How does a protein grip a surface where greasy patches lie among charges of both signs? The target here, a bacterial lactaldehyde dehydrogenase, poses that problem: it offers tryptophan, proline and leucine side chains to pack against, alongside helices rich in lysine and acidic residues. The binder is a 126-residue nanobody. Every structure and binding outcome here is a computer prediction, and none comes from an experiment.

Target sequence: MDSLLPGRVKAWIDVINPATEEVISRIPDGSADDARKAIDAAERAQADWEALPAIQRAGWLRKIAAGIRERASEISALIVAEGGKIQQLAEVEVAFTADYLDYMAEWARRYEGEIIQSDRPGENILLFKRALGVTTGILPWNFPFFLIARKLGPALLTGNTIVIKPSEFTPNNAIAFAKIVDEIGLPKGVFNLVLGRGETVGQELAGNPKVALVSMTGSVGGGGEDHGRRREEHYQSVPGAGR

Starting nanobody: QVQLQESGGGLVQAGGSLRLSCAASGGTFSIDYMAWFRQAPGKAREFAAGIFLYSNITDYEDSVKGRFTISRDNAKNTMYLQMNSLKPEDTAVYYCAAASLSSIRDVSDDRDYSYWGKGTQVTVSS

Modelled complex:
């Protein structure tokens, strides 16, 4: 009888509207192996992605931004439903996410043409000229949609591939982001989404030796202490991004 | 409206292989999960394999695990089922099905799927 209980919840994660306490969807509870497969896909795509000129990578960021704007009301509704944010704040987050990707796309020419290497070797050159490889992003729930772009924009522009794990509390907006990426035809493996928990998927994304950079925003068990070792301060400064 | 079209069925000898395809078209933004169900003569329709489209997490019924492999080509909106080491017991009409994550409670419950193909016959002779 116990094996026949409704909702084999061990294999799936309920997504709950925090305002109504109702289940609004369910997502797969991914394994460490699912995370490893996503990292392997990102690794296979990285060399070809890096080989594109930065202006062409920037063009892909602009296509994503356009796709976000086309579906803005749908994405805002997801953020409200799963995150409990008020409608106006969700709309601002979605609009700002698209604007941020366009902003990052404009860096393709400025970043390559601004060489500040004469007085301070190594501070600007390390990221300007080379991709790191495979990157991972482990997202909190409070800016679930914007923080995708915050990690993806700099990573993709500079020739990296990325694996994103959204918070299991707010995953559906990230699924919508992935659908947009599929619709525009981004090369396979450049962006990868893995659903699951921090203790399985999150640990693998943080610890896998193929990952060149892990970017985490938010806390696991204690706040900023873990955060300080894995911040993405090398890409850019954004007011309030670290909270 | 989401439309699903299967292909690749046919007659094959035991131990052989087939690859089924399911092409999705229409409003595919509304689907998250795709699956193959099969119905043998005189039996209820049963889950065989499924895939979450956006992170390649897969599910298999025990009798096909290790022999069947489900995959997706995102560029073509097409799901595949590679069927190896086929047995006469695999003889069935194979149906492609799709759903959003908001409608699925149990991936093996065919009532949770909103969109269905017409089916393709697979026959495995001894």
């Amino acid at each position: 009888m116990d094996s026949l209980l409704p909702g084999r919840v061990k294999a799936w994660i309920d997504v709950i509207n925090p305002a109504t306490e109702e289940v609004i969807s369910r997502i797969p509870d991914g394994s460490a192996d699912d995370a490893r497969k996503a990292i392997d896909a990102a690794e296979r795509a990285q060399a070809d992605w890096e080989a594109l000129p930065a202006i062409q990578r920037a063009g892909w960021l602009r296509k994503i931004a356009a796709g976000i704007r086309e579906r803005a009301s749908e994405i805002s509704a997801l953020i409200v439903a799963e995150g409990g944010k008020i409608q106006q704040l969700a709309e601002v987050e979605v609009a700002f996410t698209a604007d941020y990707l366009d902003y990052m796309a404009e860096w393709a020419r400025r970043y390559e043409g601004e060489i500040i290497q004469s007085d301070r070797p190594g501070e600007n050159i390390l990221l300007f000229k080379r991709a790191l490889g495979v990157t991972t992003g482990i997202l909190p729930w409070n800016f679930p949609f914007f923080l995708i772009a915050r990690k993806l924009g700099p990573a993709l522009l500079t020739g990296n591939t990325i694996v994103i794990k959204p918070s299991e509390f707010t995953p559906n907006n990230a699924i919508a982001f992935a659908k947009i990426v599929d619709e525009i035809g981004l090369p396979k493996g450049v962006f990868n989404l893995v659903l699951g928990r921090g203790e399985t998927v999150g640990q693998e994304l943080a610890g896998n030796p193929k990952v060149a950079l892990v970017s985490m925003t938010g806390s696991v068990g204690g706040g900023g202490e873990d955060h300080g070792r894995r911040r993405e301060e090398h890409y850019q400064s954004v007011p309030g991004a670290g909270r | 409206q989401v439309q699903l079209q299967e292909s690749g069925g046919g007659l094959v000898q035991a131990g052989g292989s087939l690859r089924l395809s399911c092409a999705a078209s229409g409003g595919t933004f509304s689907i998250d999960y795709m699956a193959w169900f099969r119905q043998a003569p005189g039996k209820a329709r049963e889950f065989a394999a499924g895939i979450f489209l956006y992170s390649n997490i897969t599910d298999y019924e025990d009798s096909v695990k290790g022999r069947f492999t489900i995959s997706r080509d995102n560029a073509k909106n097409t799901m595949y089922l590679q069927m190896n080491s086929l047995k006469p017991e695999d003889t069935a009409v194979y149906y492609c099905a799709a759903a959003s994550l908001s409608s699925i409670r149990d991936v093996s419950d065919d009532r949770d799927y909103s969109y269905w193909g017409k089916g393709t016959q697979v026959t495995v002779s001894s």

Numbering runs sequentially along each chain, without an antibody numbering scheme. Swapped residues always belong to the nanobody, and the residues they touch belong to the target. Each mutant is built on the best design so far and compared with it.

## Mutant 1: I31V, F52N

In CDR1, I31 grazes K179. In CDR2, F52 packs against P28, I175 and L195. Suppose someone swaps in I31V and F52N: is that a predicted upgrade for binding?

Result: No, a large downgrade, with no reliable pose. Asparagine probably cannot replace a ring on that hydrophobic patch, though I31V may contribute.

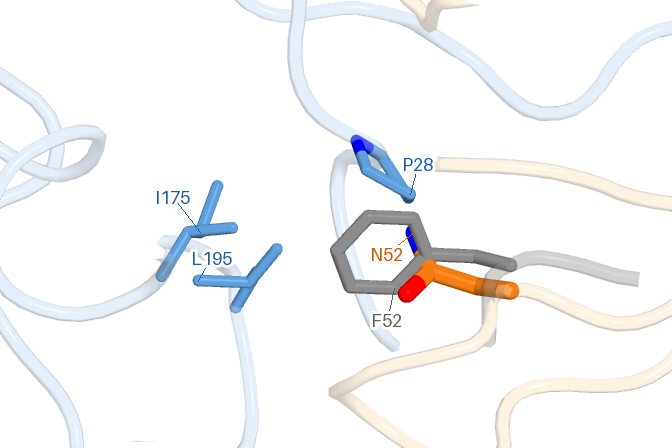
F52N beside target P28, I175 and L195, with the old side chain gray, the new one orange and target residues blue. Only one of the repeated predictions is pictured each time, with dashes for its possible hydrogen bonds; only those that persist from model to model count as bonds in the text.

## Mutant 2: I31P, F52Y, D59N, L101S

Besides positions 31 and 52, these swaps alter D59, which brushes W12, and CDR3's L101, which rests on W12, R26 and I27. Good idea or bad idea for predicted binding?

Result: Bad idea; it drops sharply, and the pose is uncertain. Adding hydroxyls at two greasy contacts may be the cost, but no swap is isolated.

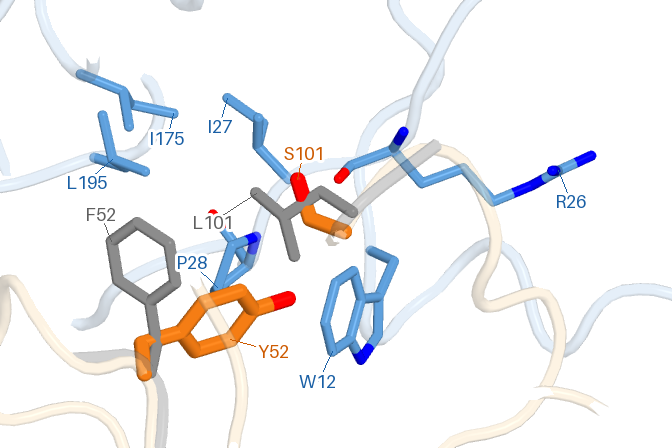
L101S and F52Y, laid onto the earlier pose, near target W12, R26, P28 and L195.

## Mutant 3: F29W, F52L, S55K, R105G

CDR1's F29 lies against R71, E74, A176, K179 and E183, and its backbone hydrogen-bonds to K179. F52 covers the P28 patch, S55 skims L193 and V194, and R105 sits near the like-charged R26. True or false: this mutant is predicted to bind less tightly.

Result: True, far less tightly, with no dependable pose. All three mutants so far lose F52, which makes that loss a suspect.

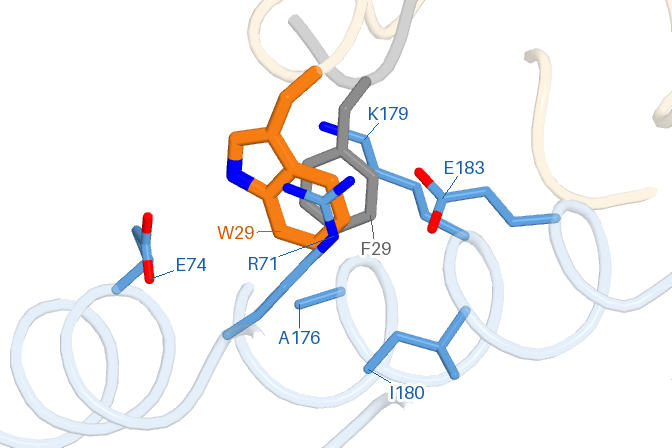
F29W among target R71, E74, K179 and E183.

## Mutant 4: F29I, Y33R, Y54R, S55K

Along with positions 29 and 55, this changes Y33, which rests on W12, and CDR2's Y54, which rests on A178, K179 and D182. Any predicted binding penalty?

Result: Yes, a heavy one, and no clear pose emerges. Removing three rings while adding three positive charges plausibly spoils the packing.

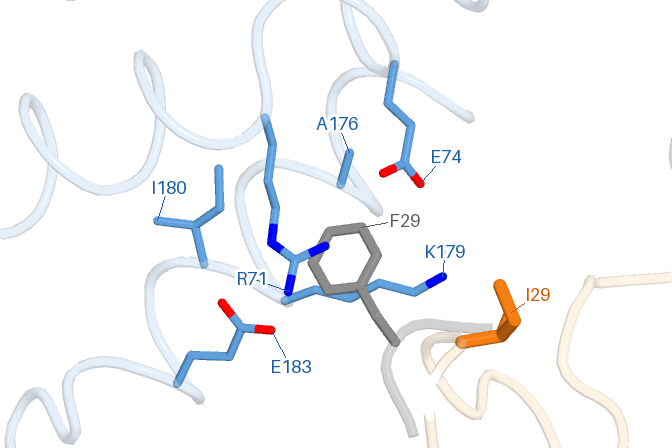
F29I, laid onto the earlier pose, near target R71, E74 and K179.

## Mutant 5: R105Y

CDR3's R105 holds its positive charge close to the target's R26. Can you check whether R105Y gives the target a stronger predicted partner?

Result: No, a weaker one. Y105 packs on R26, and the nanobody's D106 now meets R8. Removing a repulsion and adding contacts sounds helpful, so the contacts leave this loss unexplained.

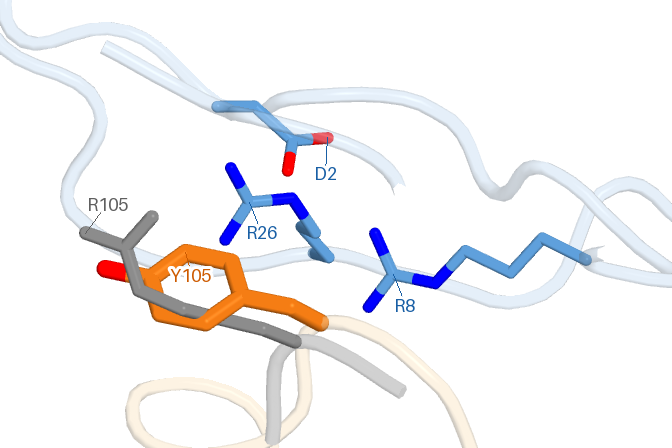
R105Y with target D2, R8 and R26.

## Mutant 6: I57Y, S102G

CDR2's I57 packs against P28 and D34, while CDR3's S102 grazes I24 and S25. What is the predicted effect on binding?

Result: Decline. Y57 keeps P28 but loses D34, G102 still only grazes, and the nanobody's I104 gains a backbone hydrogen bond to R26. The ring may fit poorly, or glycine may loosen the loop.

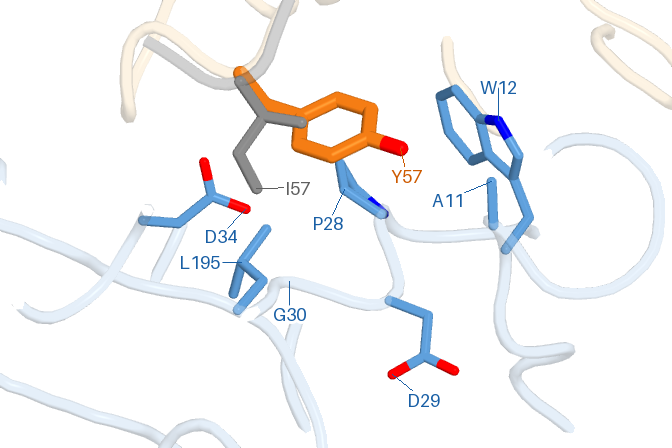
I57Y near target P28, D34 and L195.

## Mutant 7: I31L, V107P

I31 lightly touches K179, and CDR3's V107 sits on W12. Would these two swaps be an upgrade in modelled binding?

Result: Yes, an upgrade, and both carry forward. L31 remains marginal, but P107 packs on V9 as well as W12. The nanobody's I57 also reaches L195, and its L101 reaches P28. Proline may stiffen the loop in a useful shape, although leucine could share the credit.

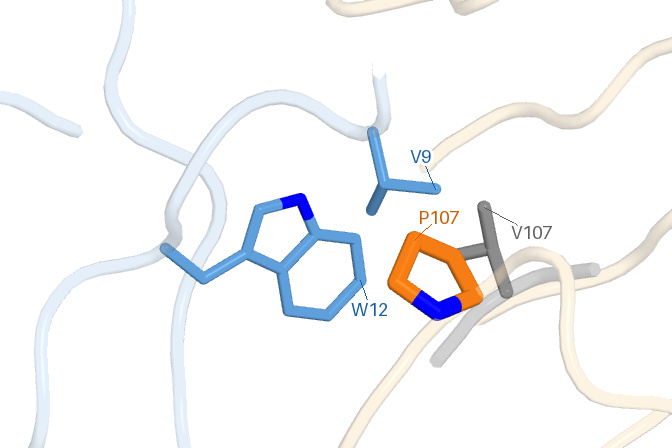
V107P beside target V9 and W12.

## Mutant 8: S30E, P107L

CDR1's S30 skims K179, and P107 covers V9 and W12. Is this pair a good or bad idea for predicted affinity?

Result: Bad; affinity falls steeply, and no trustworthy pose remains. Losing proline's rigidity is one possible cause, and crowding by the larger glutamate is another.

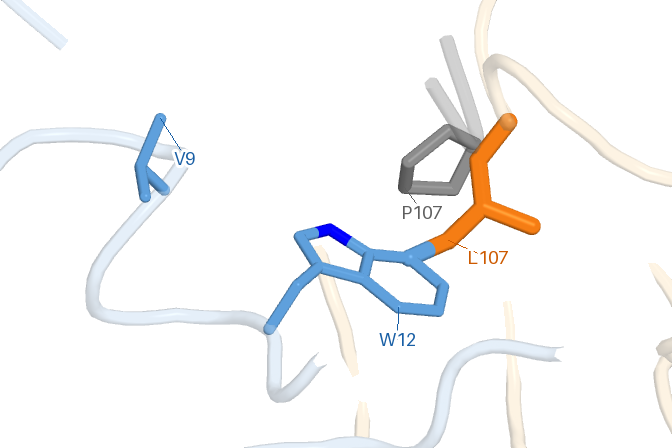
P107L beside target V9 and W12.

## Mutant 9: F29S, S30N, Y54F, S108A

F29 now packs on R71, E74 and K179, with its backbone bond to K179. Y54 lies on A178, K179 and D182, while S30 brushes K179 and S108 brushes V9. True or false: predicted binding weakens.

Result: True, and greatly. S29 hardly reaches K179, N30 has no lasting contact, and F54 loses A178. A108 packs on V9, probably too small a gain to offset these losses.

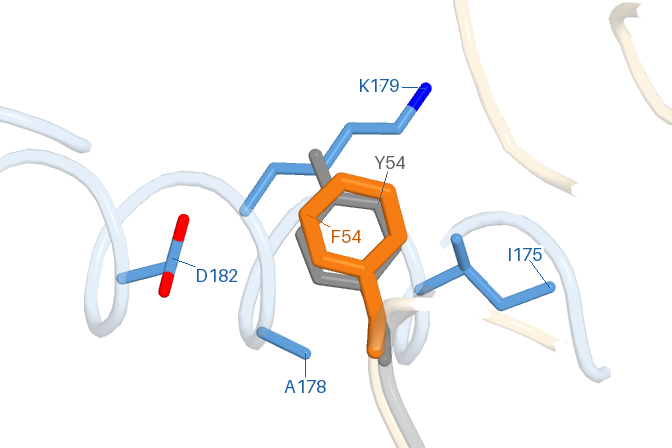
Y54F near target I175, A178, K179 and D182.

## Mutant 10: S30R, L31Y, N56D, P107L

S30 and L31 graze K179, CDR2's N56 grazes D34 and K37, and P107 lies on V9 and W12. Is a binding penalty expected?

Result: Yes, a large one, without a credible pose. P107L recurs in a much weaker mutant, though bulky residues beside K179 could also be responsible.

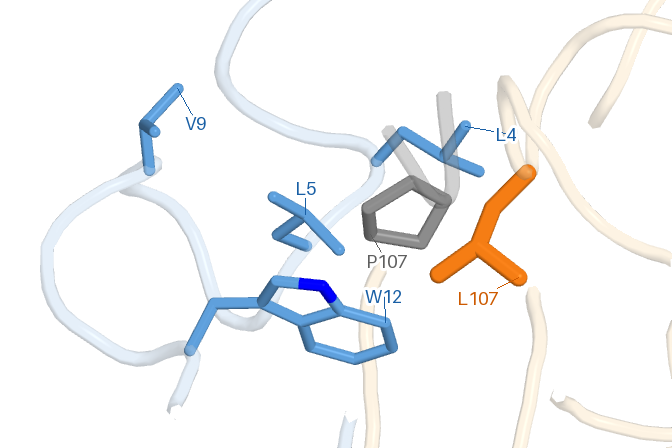
P107L with target L4, L5, V9 and W12.

## Mutant 11: Y54F

This swap alone removes just the hydroxyl from the ring lying on A178, K179 and D182. Does the target get a stronger predicted partner?

Result: No, a much weaker one. F54 keeps all three contacts and adds I175, so packing does not explain the drop. The hydroxyl appears to matter, perhaps by suiting the charged surroundings, although no hydrogen bond from it is evident. This swap could also account for much of mutant 9's decline.

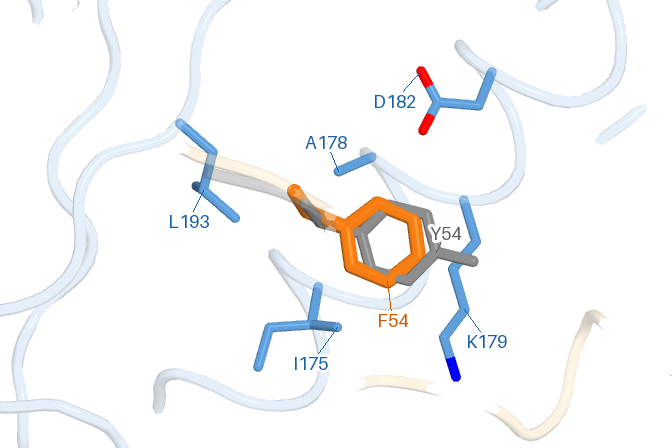
Y54F with target I175, A178, K179, D182 and L193.

## Mutant 12: N56D

N56 makes only glancing contact with D34 and K37. What verdict describes the predicted binding consequence of N56D alone?

Result: Improvement. D56 carries forward, yet it merely brushes D34, and the nanobody's R72 loses its salt bridge to D182. The contacts do not explain the gain. It does suggest that mutant 10 suffers from its other swaps.

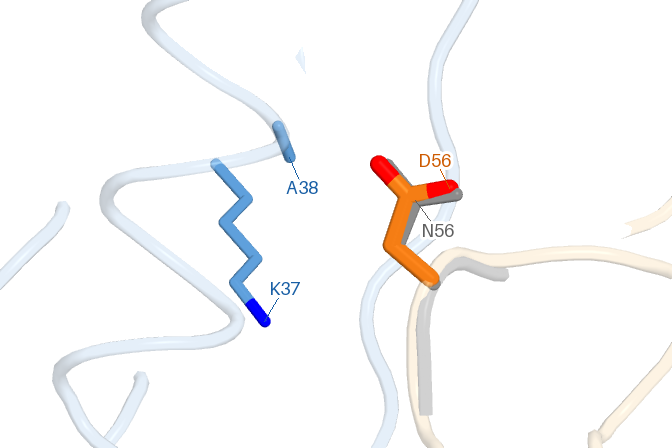
N56D near target K37 and A38.

## Mutant 13: R111K

CDR3's R111 has no lasting contact with the target. Suppose it becomes lysine: is that a predicted upgrade?

Result: No, more of a wash, so R111 stays. K111 makes no stable contact either, and keeping the same charge away from the interface probably changes little.

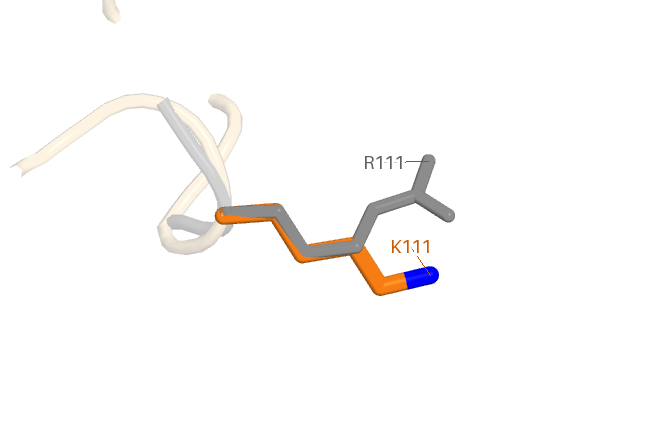
R111K, with no target residue close enough to draw.

## Mutant 14: L101M, I104T, D106T, P107D

In CDR3, L101 packs on W12, I27 and P28 and makes a backbone-to-backbone hydrogen bond with R26. I104 touches W12, P107 covers V9 and W12, and D106 has no regular partner. Good idea or bad idea for computed binding?

Result: Bad idea; it plunges. M101 packs only on S25, and T104 just grazes R26. T106 remains unpartnered, while D107 keeps W12 and forms a salt bridge with R8. The nanobody's S55 gains hydrogen bonds to the backbone of L193 and L195, but its F47 leaves V9 and its R105 leaves R26. The new polar bonds seemingly cannot repay the lost packing around W12.

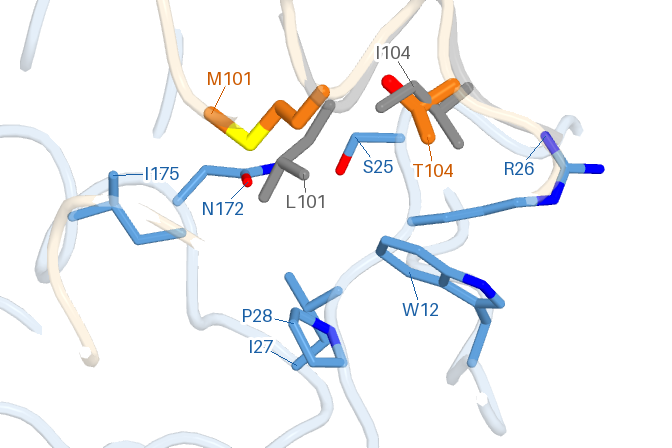
L101M and I104T near target W12, S25, R26, I27 and P28.

## Mutant 15: F29W, D32E, S103R, D112S

F29 packs on R71, K179 and E183 and keeps its backbone bond to K179, with which D32 forms a salt bridge. CDR3's S103 and D112 make no steady contacts. True or false: this mutant is predicted to bind less tightly.

Result: False; it binds more tightly in the model, and all four swaps carry forward. W29 retains the old contacts, adds E74 and I180, and hydrogen-bonds to E74. E32 keeps the salt bridge and packs on I175 and K179. R103 and S112 remain unengaged, and the nanobody's R105 stops packing on R26. The longer reach of W29 and E32 is the likely benefit, though neither is tested alone.

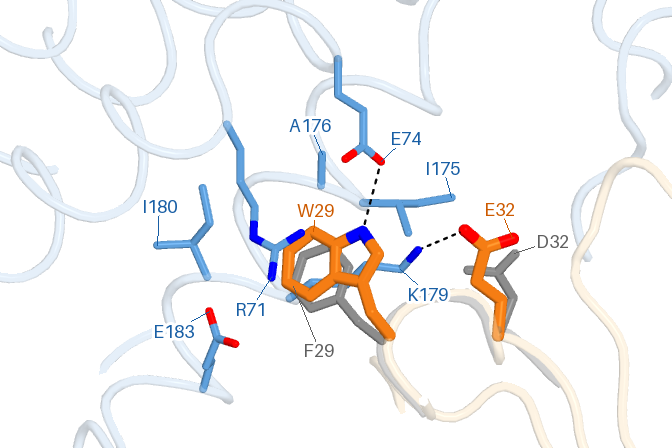
F29W and D32E among target R71, E74, I175, K179 and I180.

## Mutant 16: W29Y, L31V, Y33R, Y54W

W29 spans R71, E74, K179, I180 and E183, and L31 grazes K179. Y33 rests on W12, and Y54 on A178, K179 and D182. Any predicted penalty?

Result: Yes, a severe one, with no convincing pose. Three aromatic contacts change together. Losing Y54's hydroxyl is a suspect, given mutant 11, but the blame cannot be divided.

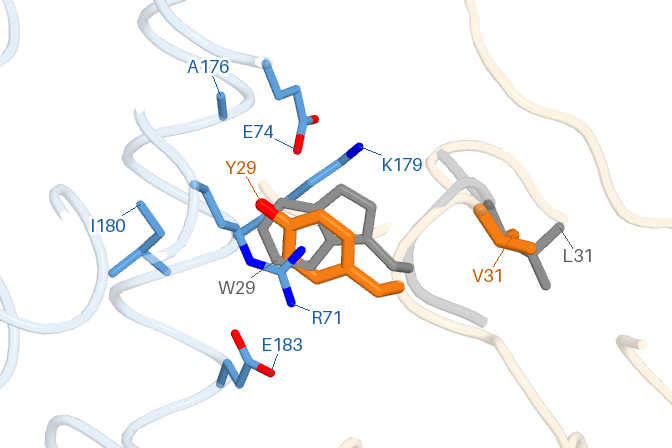
W29Y and L31V near target R71, E74, K179 and E183.

## What the target wants

The best design overall is mutant 15, carrying F29W, I31L, D32E, N56D, S103R, V107P and D112S. It is predicted to bind far better than the starting nanobody, with a confidently modelled interface.

Final nanobody: QVQLQESGGGLVQAGGSLRLSCAASGGTWSLEYMAWFRQAPGKAREFAAGIFLYSDITDYEDSVKGRFTISRDNAKNTMYLQMNSLKPEDTAVYYCAAASLSRIRDPSDDRSYSYWGKGTQVTVSS

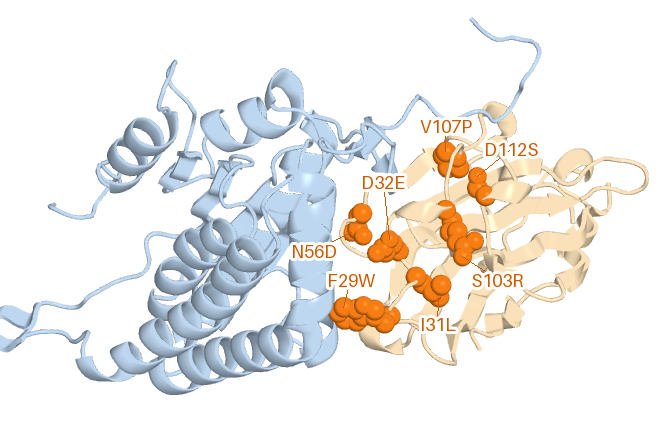
The final complex, with the target pale blue, the nanobody pale orange and the changed side chains as orange spheres.

On the target's charged helices, the predictions favor side chains that combine packing with polarity: tryptophan at nanobody position 29 reaching E74, glutamate at 32 pairing with K179, and tyrosine at 54 beside D182. On the greasy patches they favor hydrophobic packing: F52 and I57 over P28 and L195, and Y33, L101, I104 and P107 around W12. Aspartate at 56 and arginine at 105 are preferred to the alternatives tried, for reasons the contacts do not reveal.

The predictions argue against removing Y54's hydroxyl or trading hydrophobic packing in CDR3 for polar bonds. Every mutant that replaces F52 or P107 also fares much worse, though always with other swaps alongside. More contacts alone do not guarantee better predicted binding.